User: The target is the UVR domain-containing protein from Verrucomicrobiota, and residues are numbered sequentially along each chain.
Target sequence: MKSAYELAMERLQKGSPSVVLTAEQKAQLAEVDSSFNAKIAERKIFLSDQIKKAAASGKFDEVESLEKQLAADVRRLEEDCENKKENLRASWSTEN
Starting nanobody: QVQLQESGGGLVQAGGSLRLSCAASGRTSELLRMGWFRQAPGTEREFVAAINLLIDATYYADSVKGRFTISIDKAKNTVYLQMNSLKPEDTAVYYCAATGEFGGIFSYDYWGQGTQVTVSS

A model of the two together, with the target as the first chain:
């Protein structure tokens, strides 16, 4: 279930020039979201395993580095997702 | 920005249990980690436990591993510290802490006012 922030941002993005998206257009945007959500989940799982091992061994400097890497990776993937969706929307306007 | 309020402290006999709560309010959506520290008179404040809010990974000081459990209720923005098998050396003021930046495992931007835990022998 999306957070209130994510729902608000989603409504803002629906303010594009197109009033109504086709079923195919909605499906294409959803596929992009699903692809990037899967990439984010994989990154979280991979880094979570490394972070938990480092913490159990008392290597808190390593935990710090891995936490910074996790935050940066998630932020980058979220940006890439939004960029890909924006490019997709732009391609529909060019076809008109 | 963020306000933290601890509760649940008190007096308990050795071997007993206590559950601390820390309710966060304000701009809580930006928080990345929450944790607990403690300080006994005449000692330095020491790390007890923390939880990474992105992945729910938990971190514990060696002195409390196996006895204490940190958890979170994200709907209530409340972190808990379940303290079992309490010892007199666990006696301290316990502080809740939170941060919106991963600067270091012991680096936190926001602090509560503390709650007293006293473990009698």
């Amino acid at each position: 279930m999306k957070s209130a922030y994510e729902l608000a941002m989603e409504r803002l993005q629906k303010g594009s020039p197109s009033v109504v998206l086709t079923a195919e257009q909605k499906a294409q945007l959803a596929e992009v979201d699903s692809s990037f959500n899967a990439k984010i989940a994989e990154r979280k799982i991979f880094l979570s395993d490394q972070i938990k091992k480092a913490a159990a061994s008392g290597k808190f400097d390593e935990v710090e580095s891995l936490e910074k890497q996790l935050a940066a990776d998630v932020r980058r993937l979220e940006e890439d997702c939004e960029n890909k969706k924006e490019n997709l929307r732009a391609s529909w306007s060019t076809e008109n | 920005q963020v306000q933290l309020q601890e509760s649940g402290g008190g007096l308990v006999q050795a071997g007993g249990s206590l559950r601390l709560s820390c309710a966060a309010s304000g701009r809580t959506s930006e928080l990345l980690r929450m944790g607990w520290f403690r300080q006994a008179p005449g000692t330095e404040r020491e790390f007890v436990a923390a939880i990474n809010l992105l992945i729910d990974a938990t971190y514990y000081a060696d002195s409390v591993k196996g006895r204490f459990t940190i958890s979170i209720d994200k709907a209530k923005n409340t972190v808990y510290l379940q303290m079992n098998s309490l010892k007199p050396e666990d006696t301290a003021v316990y502080y809740c802490a939170a941060t919106g930046e991963f600067g270091g495992i012991f680096s936190y931007d926001y602090w509560g006012q503390g709650t007293q835990v006293t473990v009698s022998s």
Nothing here is measured: the structures are computed, and each verdict on binding is a prediction drawn from a scored model of the interface.

The first mutant takes arginine 33 to tyrosine in CDR1 and tyrosine 59 to lysine in CDR2. In the reference, Arg33 forms a salt bridge with the target's Glu67. Tyr59 hydrogen-bonds to that same Glu67 and lies against Ile51, Ala55 and Val63. Does the pair tighten or loosen the modelled complex?

Expert: It is predicted to loosen the complex, by a wide margin, so the starting design remains the reference. The model finds no dependable placement for either new side chain. Tyr33 has no positive charge to offer Glu67, which may be part of the trouble, but the two substitutions can't be separated here.

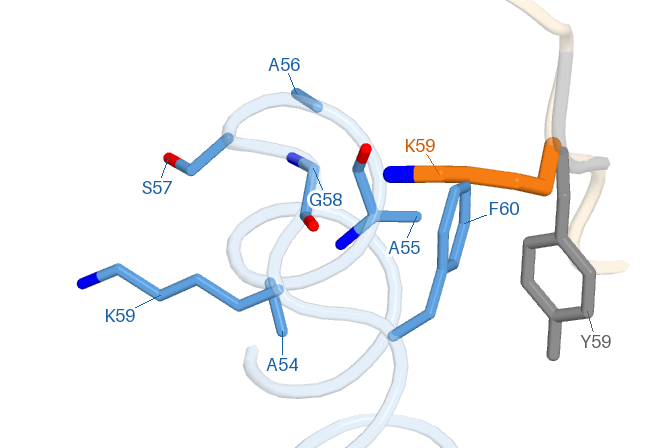
Tyrosine 59 to lysine, laid onto the earlier design's pose, near target residues Ala55, Ala56 and Phe60, with the old side chain gray, the new one orange and the target blue. These views use one predicted model apiece and draw its polar contacts as dashes; the text counts only contacts that most of the models share.

User: Next, tyrosine 59 to phenylalanine comes with phenylalanine 102 to glycine. Phe102, in CDR3, rests on the target's Glu67, Lys68 and Ala71. Would this binder be expected to hold the target more firmly?

Expert: No, much less firmly, according to the prediction. The reference is unchanged, and neither new residue has a pose to trust. Phe59 keeps the aromatic ring but lacks the hydroxyl, while Gly102 has no side chain to cover the target. Either loss could plausibly hurt, and this mutant doesn't say which matters more.

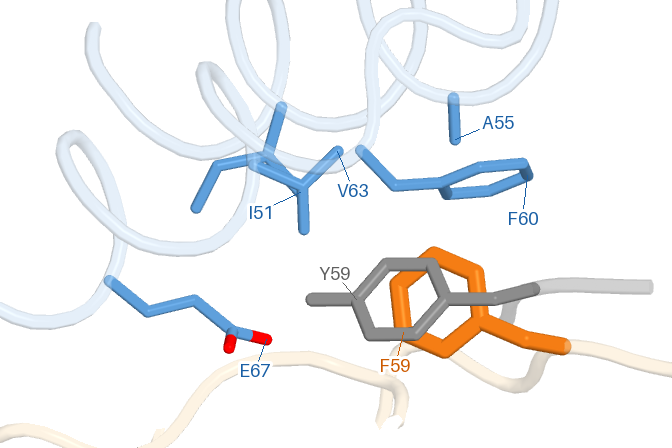
Tyrosine 59 to phenylalanine, shown with target residues Ile51, Ala55, Phe60, Val63 and Glu67.

User: Now tyrosine 59 to arginine, alone. It removes the tyrosine that touches Ile51, Ala55, Val63 and Glu67 on the target, but puts a positive charge near Glu67. How does it compare with the reference?

Expert: It probably underperforms the reference, and badly, so Tyr59 stays. The modelled position of Arg59 is too uncertain to read contacts from. Since this substitution stands alone, the predicted loss belongs to it. Charge attraction to Glu67 apparently doesn't make up for losing the tyrosine's aromatic ring.

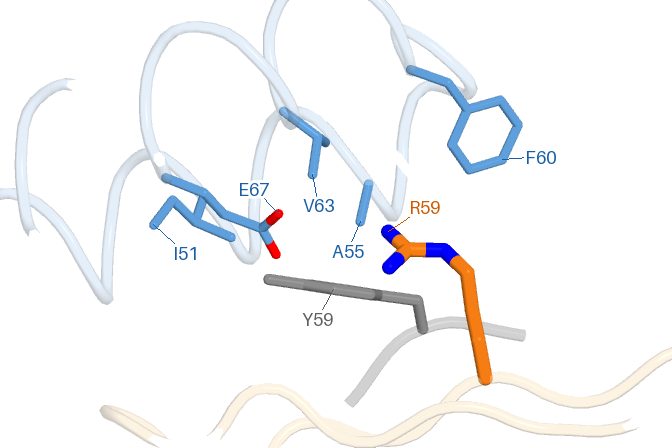
Tyrosine 59 to arginine, shown with target residues Ile51, Ala55, Phe60, Val63 and Glu67.

User: What about tyrosine 59 to tryptophan, also alone? The same contacts are at stake, but this time the replacement is aromatic. Does the modelled complex tighten or loosen?

Expert: It loosens greatly, the model predicts, and the reference holds. No reliable set of contacts emerges for Trp59. Tryptophan is bulkier than tyrosine and has no hydroxyl, so an aromatic ring by itself seems not to be enough at this position.

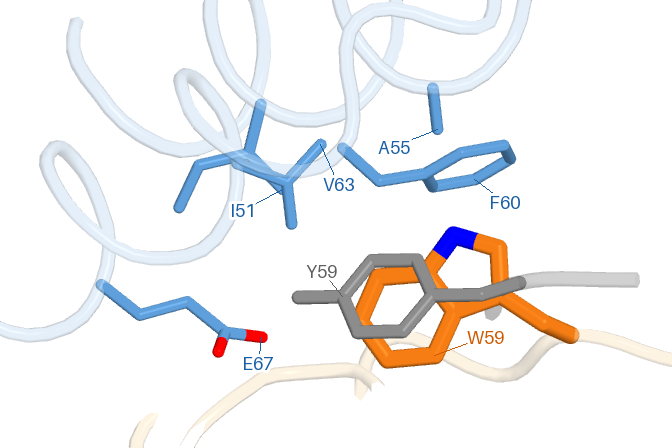
Tyrosine 59 to tryptophan, shown with target residues Ile51, Ala55, Phe60, Val63 and Glu67.

User: The next mutant makes two substitutions in CDR3: phenylalanine 102 to valine and phenylalanine 106 to leucine. Phe102 covers Glu67, Lys68 and Ala71 of the target, whereas Phe106 has no steady contact with it. Would the binder be predicted to hold on more firmly?

Expert: No, far less firmly. The reference keeps both phenylalanines. The model can't place Val102 or Leu106 with confidence. Valine is smaller than phenylalanine and isn't aromatic, so it probably covers less of the target, though the change at 106 may contribute too.

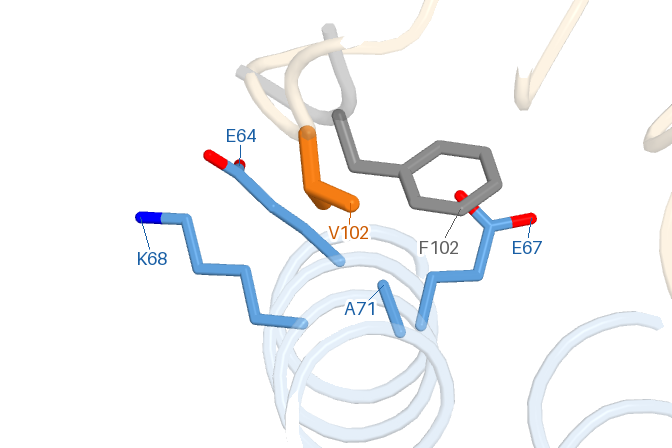
Phenylalanine 102 to valine, shown with target residues Glu64, Glu67, Lys68 and Ala71.

User: Consider leucine 54 to alanine together with phenylalanine 102 to glycine. Leu54, in CDR2, sits against the target's Leu70 and Ala71, and Phe102 covers Glu67, Lys68 and Ala71. How does this mutant rate beside the reference?

Expert: It probably underperforms the reference by a large margin, so neither substitution is kept. Neither residue has a trustworthy pose. Both changes cut away hydrophobic side chain, which likely leaves less surface to bury against the target, but the loss can't be divided between them.

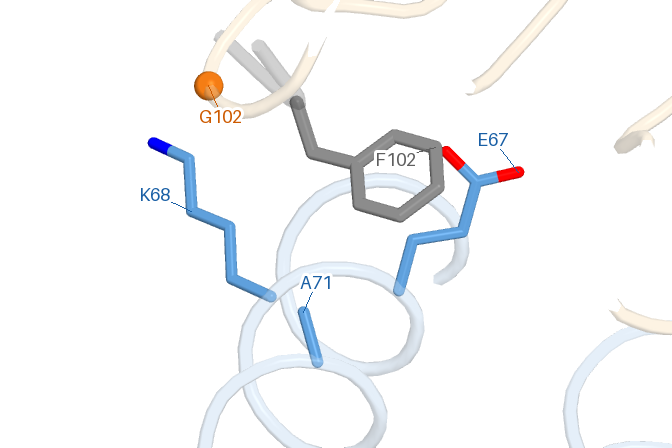
Phenylalanine 102 to glycine, shown with target residues Glu67, Lys68 and Ala71.

User: Here arginine 33 becomes histidine and isoleucine 105 becomes valine. Arg33 has its salt bridge with the target's Glu67, and Ile105, in CDR3, lies against Phe60. Tighter or looser in the model?

Expert: Looser, by prediction: a plain loss, though not as severe as a collapse. The reference stands. Contacts for His33 and Val105 can't be read with any confidence. Histidine is often uncharged near neutral pH, so it may be a weaker partner for Glu67; valine is also slightly smaller than isoleucine. Which one matters is left open.

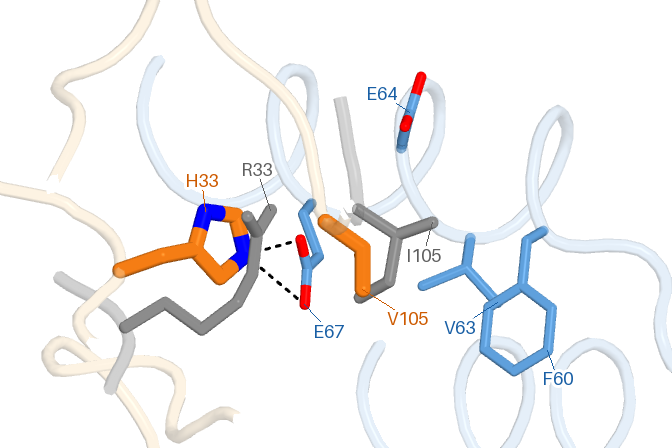
Arginine 33 to histidine and isoleucine 105 to valine, shown with target residues Phe60, Val63, Glu64 and Glu67.

User: Next come leucine 54 to tyrosine and glycine 103 to serine. Leu54 touches the target's Leu70 and Ala71; Gly103, in CDR3, only grazes Glu64 and Lys68. Is a firmer hold expected?

Expert: No, a much weaker one is predicted, and the reference is retained. The new side chains have no settled positions in the model. Tyr54 is larger and more polar than leucine, which may suit Leu70 and Ala71 poorly, but Ser103 could share the blame.

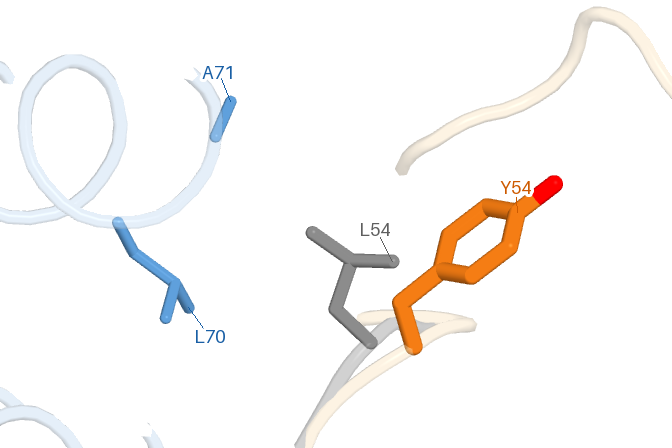
Leucine 54 to tyrosine, laid onto the earlier design's pose, with target residues Leu70 and Ala71.

User: The following mutant has isoleucine 55 to methionine and glycine 103 to valine. Ile55, in CDR2, nestles against Lys44, Ser48, Ile51 and Leu70 of the target, while Gly103 makes only slight contact with Glu64 and Lys68. Better or worse than the reference?

Expert: It probably underperforms the reference by a long way, and both original residues remain. The model offers no firm pose for Met55 or Val103. Methionine is still hydrophobic, so lost hydrophobicity doesn't readily explain the result. Valine adds bulk where glycine had none, but the cause remains unresolved.

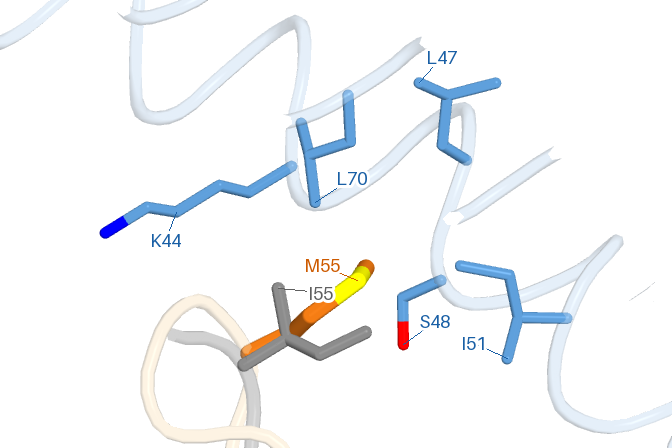
Isoleucine 55 to methionine, shown with target residues Lys44, Leu47, Ser48, Ile51 and Leu70.

User: Now alanine 57 to tyrosine, with isoleucine 105 to methionine. Ala57, in CDR2, touches the target's Lys52, and Ile105 touches Phe60. Does the pair tighten or loosen the complex in the model?

Expert: Neither: the predicted strength is about the same, and the reference isn't replaced. Tyr57 still meets Lys52 and adds Ala55, while Met105 stays on Phe60. Elsewhere, the binder's Leu32 gains Ala71, but Tyr59 loses its packing against Ile51 and Glu67. The gains and losses may roughly cancel.

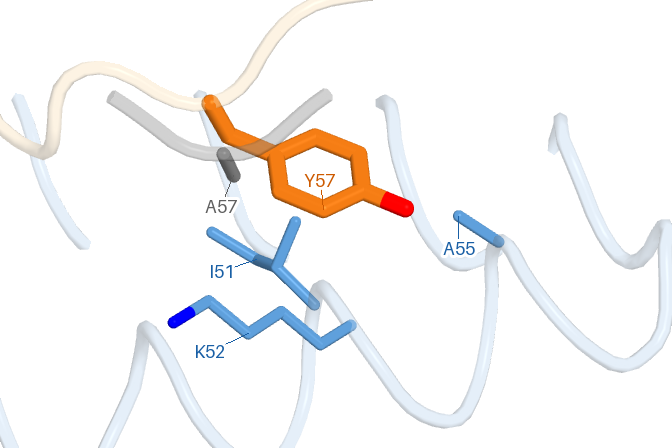
Alanine 57 to tyrosine, shown with target residues Ile51, Lys52 and Ala55.

User: Take glycine 104 to serine by itself. Gly104, in CDR3, makes only marginal contact with the target's Glu64. Would the binder be expected to grip more firmly?

Expert: Yes, more firmly, the prediction says, and Ser104 joins the reference. The serine itself still has only marginal contact with Glu64. The visible gain is next door: Ile105 now packs against Glu64 and hydrogen-bonds to it through its backbone. Serine usually makes a loop less flexible than glycine does, which might favor that arrangement.

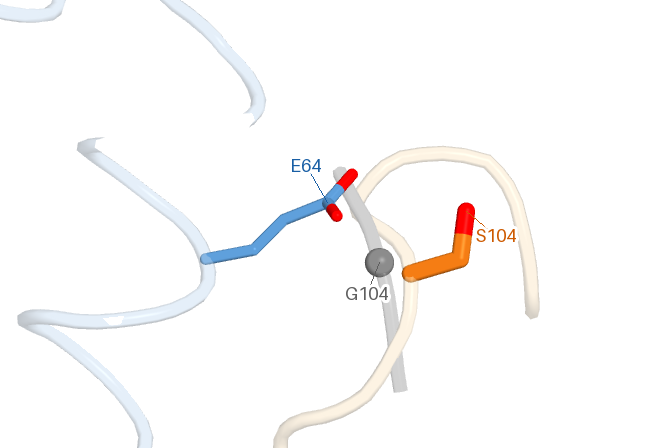
Glycine 104 to serine, shown with target residue Glu64.

User: With Ser104 in place, arginine 33 becomes tyrosine and phenylalanine 102 becomes tyrosine. Arg33 pairs with the target's Glu67, and Phe102 now lies on Glu67 and Ala71. How does this compare with the updated reference?

Expert: It probably underperforms the reference severely, so Arg33 and Phe102 stay. Neither tyrosine gets a believable pose. Losing the positive charge opposite Glu67 is one likely cost. Tyr102 keeps an aromatic ring but adds a polar hydroxyl, and its separate effect can't be judged.

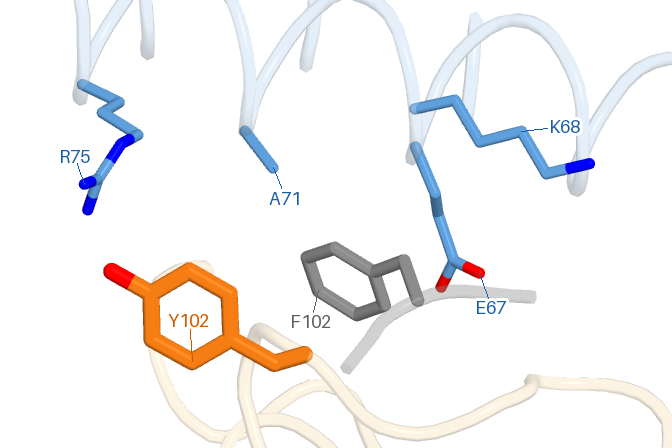
Phenylalanine 102 to tyrosine, laid onto the earlier design's pose, with target residues Glu67, Lys68, Ala71 and Arg75.

User: Next, isoleucine 105 to phenylalanine and phenylalanine 106 to tyrosine. Ile105 packs on the target's Phe60 and Glu64 and has the backbone hydrogen bond to Glu64; Phe106 just brushes Phe60. Tighter or looser in the model?

Expert: Tighter, by prediction, and both substitutions enter the reference. Phe105 reaches Phe60 and Val63 and keeps the backbone hydrogen bond to Glu64. Tyr106 still only brushes Phe60. The larger aromatic side chain at 105 plausibly suits this hydrophobic patch, although this mutant alone doesn't isolate its share.

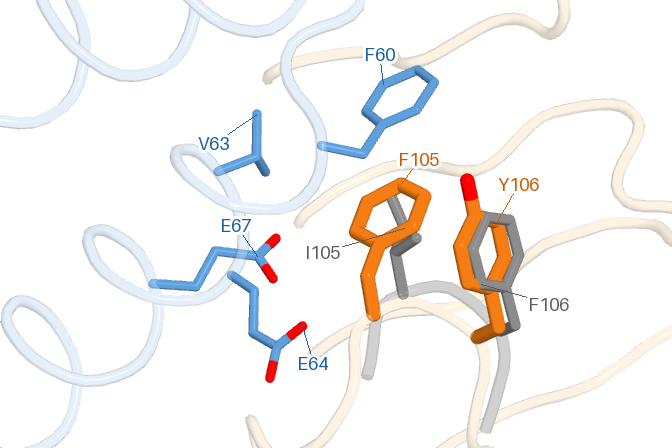
Isoleucine 105 to phenylalanine and phenylalanine 106 to tyrosine, shown with target residues Phe60, Val63, Glu64 and Glu67.

User: Then alanine 57 to proline and serine 104 to asparagine. Ala57 rests on the target's Lys52, and Ser104 has its slight contact with Glu64. Would a firmer hold be predicted?

Expert: No, a far weaker one, so Ala57 and Ser104 remain. Pro57 touches Ile51 instead of Lys52, and Asn104 still contacts Glu64 only slightly. Nearby, Ile55 loses Ile51 and Tyr59 loses its packing on Glu67. Proline's rigidity may disturb CDR2, but asparagine's part is unknown.

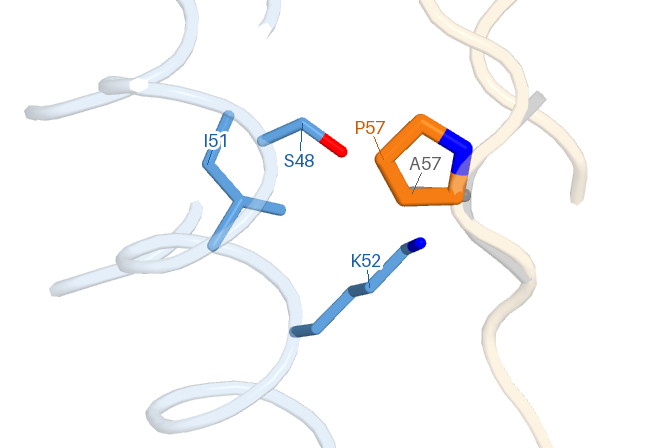
Alanine 57 to proline, shown with target residues Ser48, Ile51 and Lys52.

User: Now arginine 33 to lysine and alanine 57 to valine. Arg33 has the salt bridge to the target's Glu67, and Ala57 touches Lys52. How does the pair fare against the reference?

Expert: It probably outperforms the reference, and both substitutions are carried forward. Lys33 keeps the salt bridge and also packs on Glu67. Val57 stays against Lys52, while Tyr59 loses a contact with Phe60. Lysine preserves the positive charge and valine offers a little more hydrophobic surface than alanine; either or both could help.

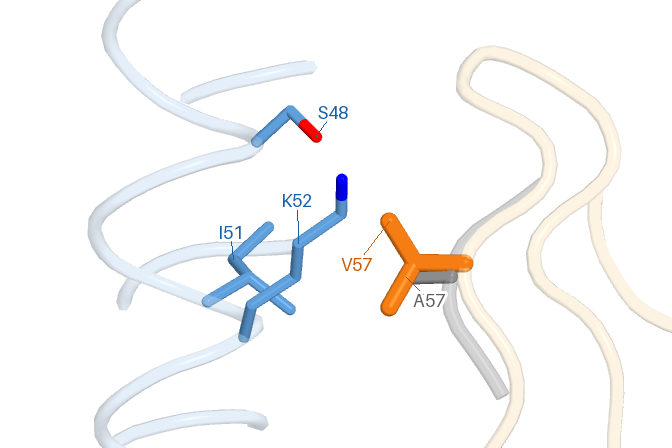
Alanine 57 to valine, shown with target residues Ser48, Ile51 and Lys52.

User: What of asparagine 52 to valine with tyrosine 106 to isoleucine? Asn52, in CDR2, hydrogen-bonds to the target's Glu67, and Tyr106 barely reaches Phe60. Does the modelled complex tighten or loosen?

Expert: It loosens sharply, according to the prediction, and the reference keeps Asn52 and Tyr106. The model commits to no pose for the new residues. Valine's side chain can't hydrogen-bond to Glu67, a likely cost, but the change at 106 comes with it.

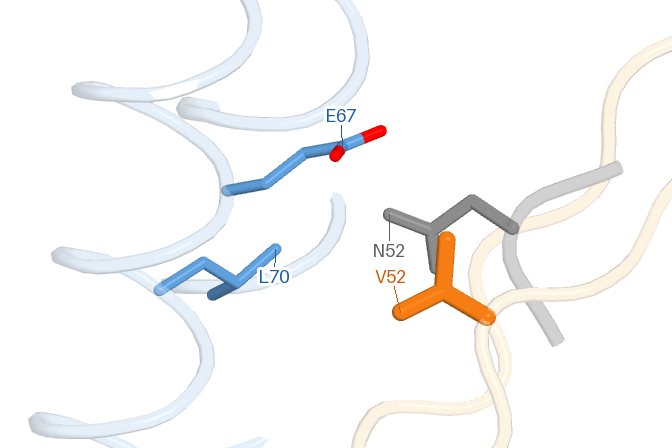
Asparagine 52 to valine, shown with target residues Glu67 and Leu70.

User: Consider phenylalanine 105 to isoleucine, on its own. Phe105 packs on the target's Phe60 and Val63, with its backbone hydrogen-bonded to Glu64. Would the binder be expected to hold more firmly?

Expert: No, much less firmly, so Phe105 stays in the reference. Ile105 keeps Phe60 but loses Val63 and the backbone hydrogen bond. Lys33 also loses its packing on Glu67, and the framework residue Phe47 loses Phe60. In this context the loss traces to one substitution, probably because isoleucine is smaller and not aromatic.

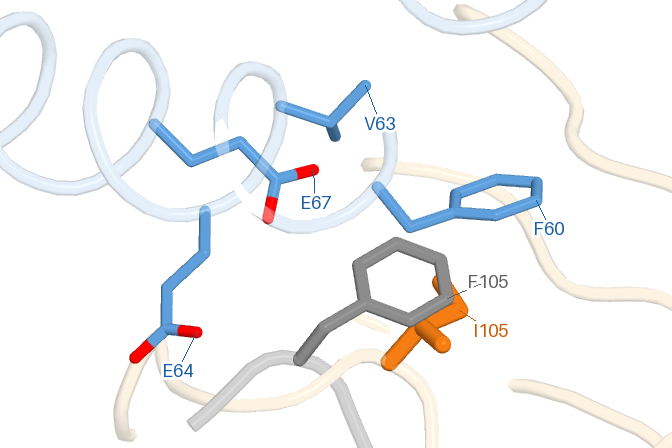
Phenylalanine 105 to isoleucine, shown with target residues Phe60, Val63, Glu64 and Glu67.

User: Which design is the overall best, then?

Expert: It is the reference carrying Lys33, Val57, Ser104, Phe105 and Tyr106, predicted to bind far better than the starting nanobody.
Final nanobody: QVQLQESGGGLVQAGGSLRLSCAASGRTSELLKMGWFRQAPGTEREFVAAINLLIDVTYYADSVKGRFTISIDKAKNTVYLQMNSLKPEDTAVYYCAATGEFGSFYSYDYWGQGTQVTVSS

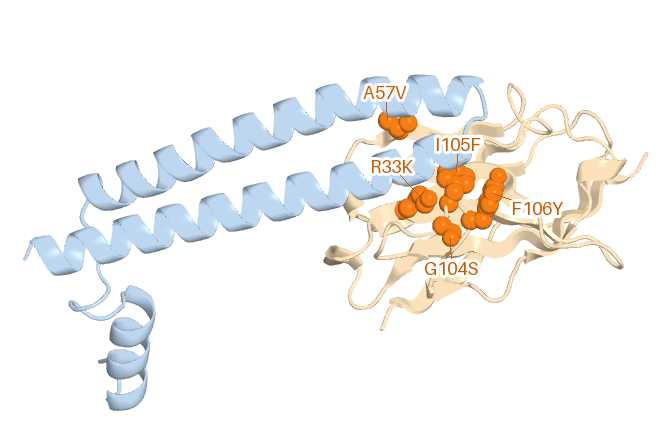
The whole final complex, with the target pale blue, the binder pale orange and the side chains that differ from the start shown as orange spheres.

User: So what does this target want from a binder?

Expert: The predictions favor a binder that pairs polar and charged groups with Glu67 while covering the hydrophobic patches on the surrounding helices.

Around Glu67, position 33 favors a positive charge: lysine appears in an improved mutant, while tyrosine and histidine appear only in worse ones, always with a partner substitution. Position 59 gives the clearest lesson. Tyrosine supplies both a ring and a hydrogen bond, and arginine or tryptophan alone is predicted to be very costly. Asn52 adds another hydrogen bond and looks worth keeping, though its only test is a paired one.

In CDR3, position 105 favors phenylalanine, which covers Phe60 and Val63; in the final context, going back to isoleucine is costly. Phe102 also looks valuable, since glycine, valine and tyrosine all coincide with large losses, but never alone. Ser104 helps by itself, despite touching little.

In CDR2, Leu54 and Ile55 provide hydrophobic contact, mainly near Leu70, and their tested replacements all fare badly in pairs. Position 57 accepts valine, while proline looks risky.

The things to avoid are trading Tyr59 for charge or bulk, removing the positive charge at 33, and shrinking the side chain at 105. Where substitutions come in pairs, single changes would be needed to settle which one matters.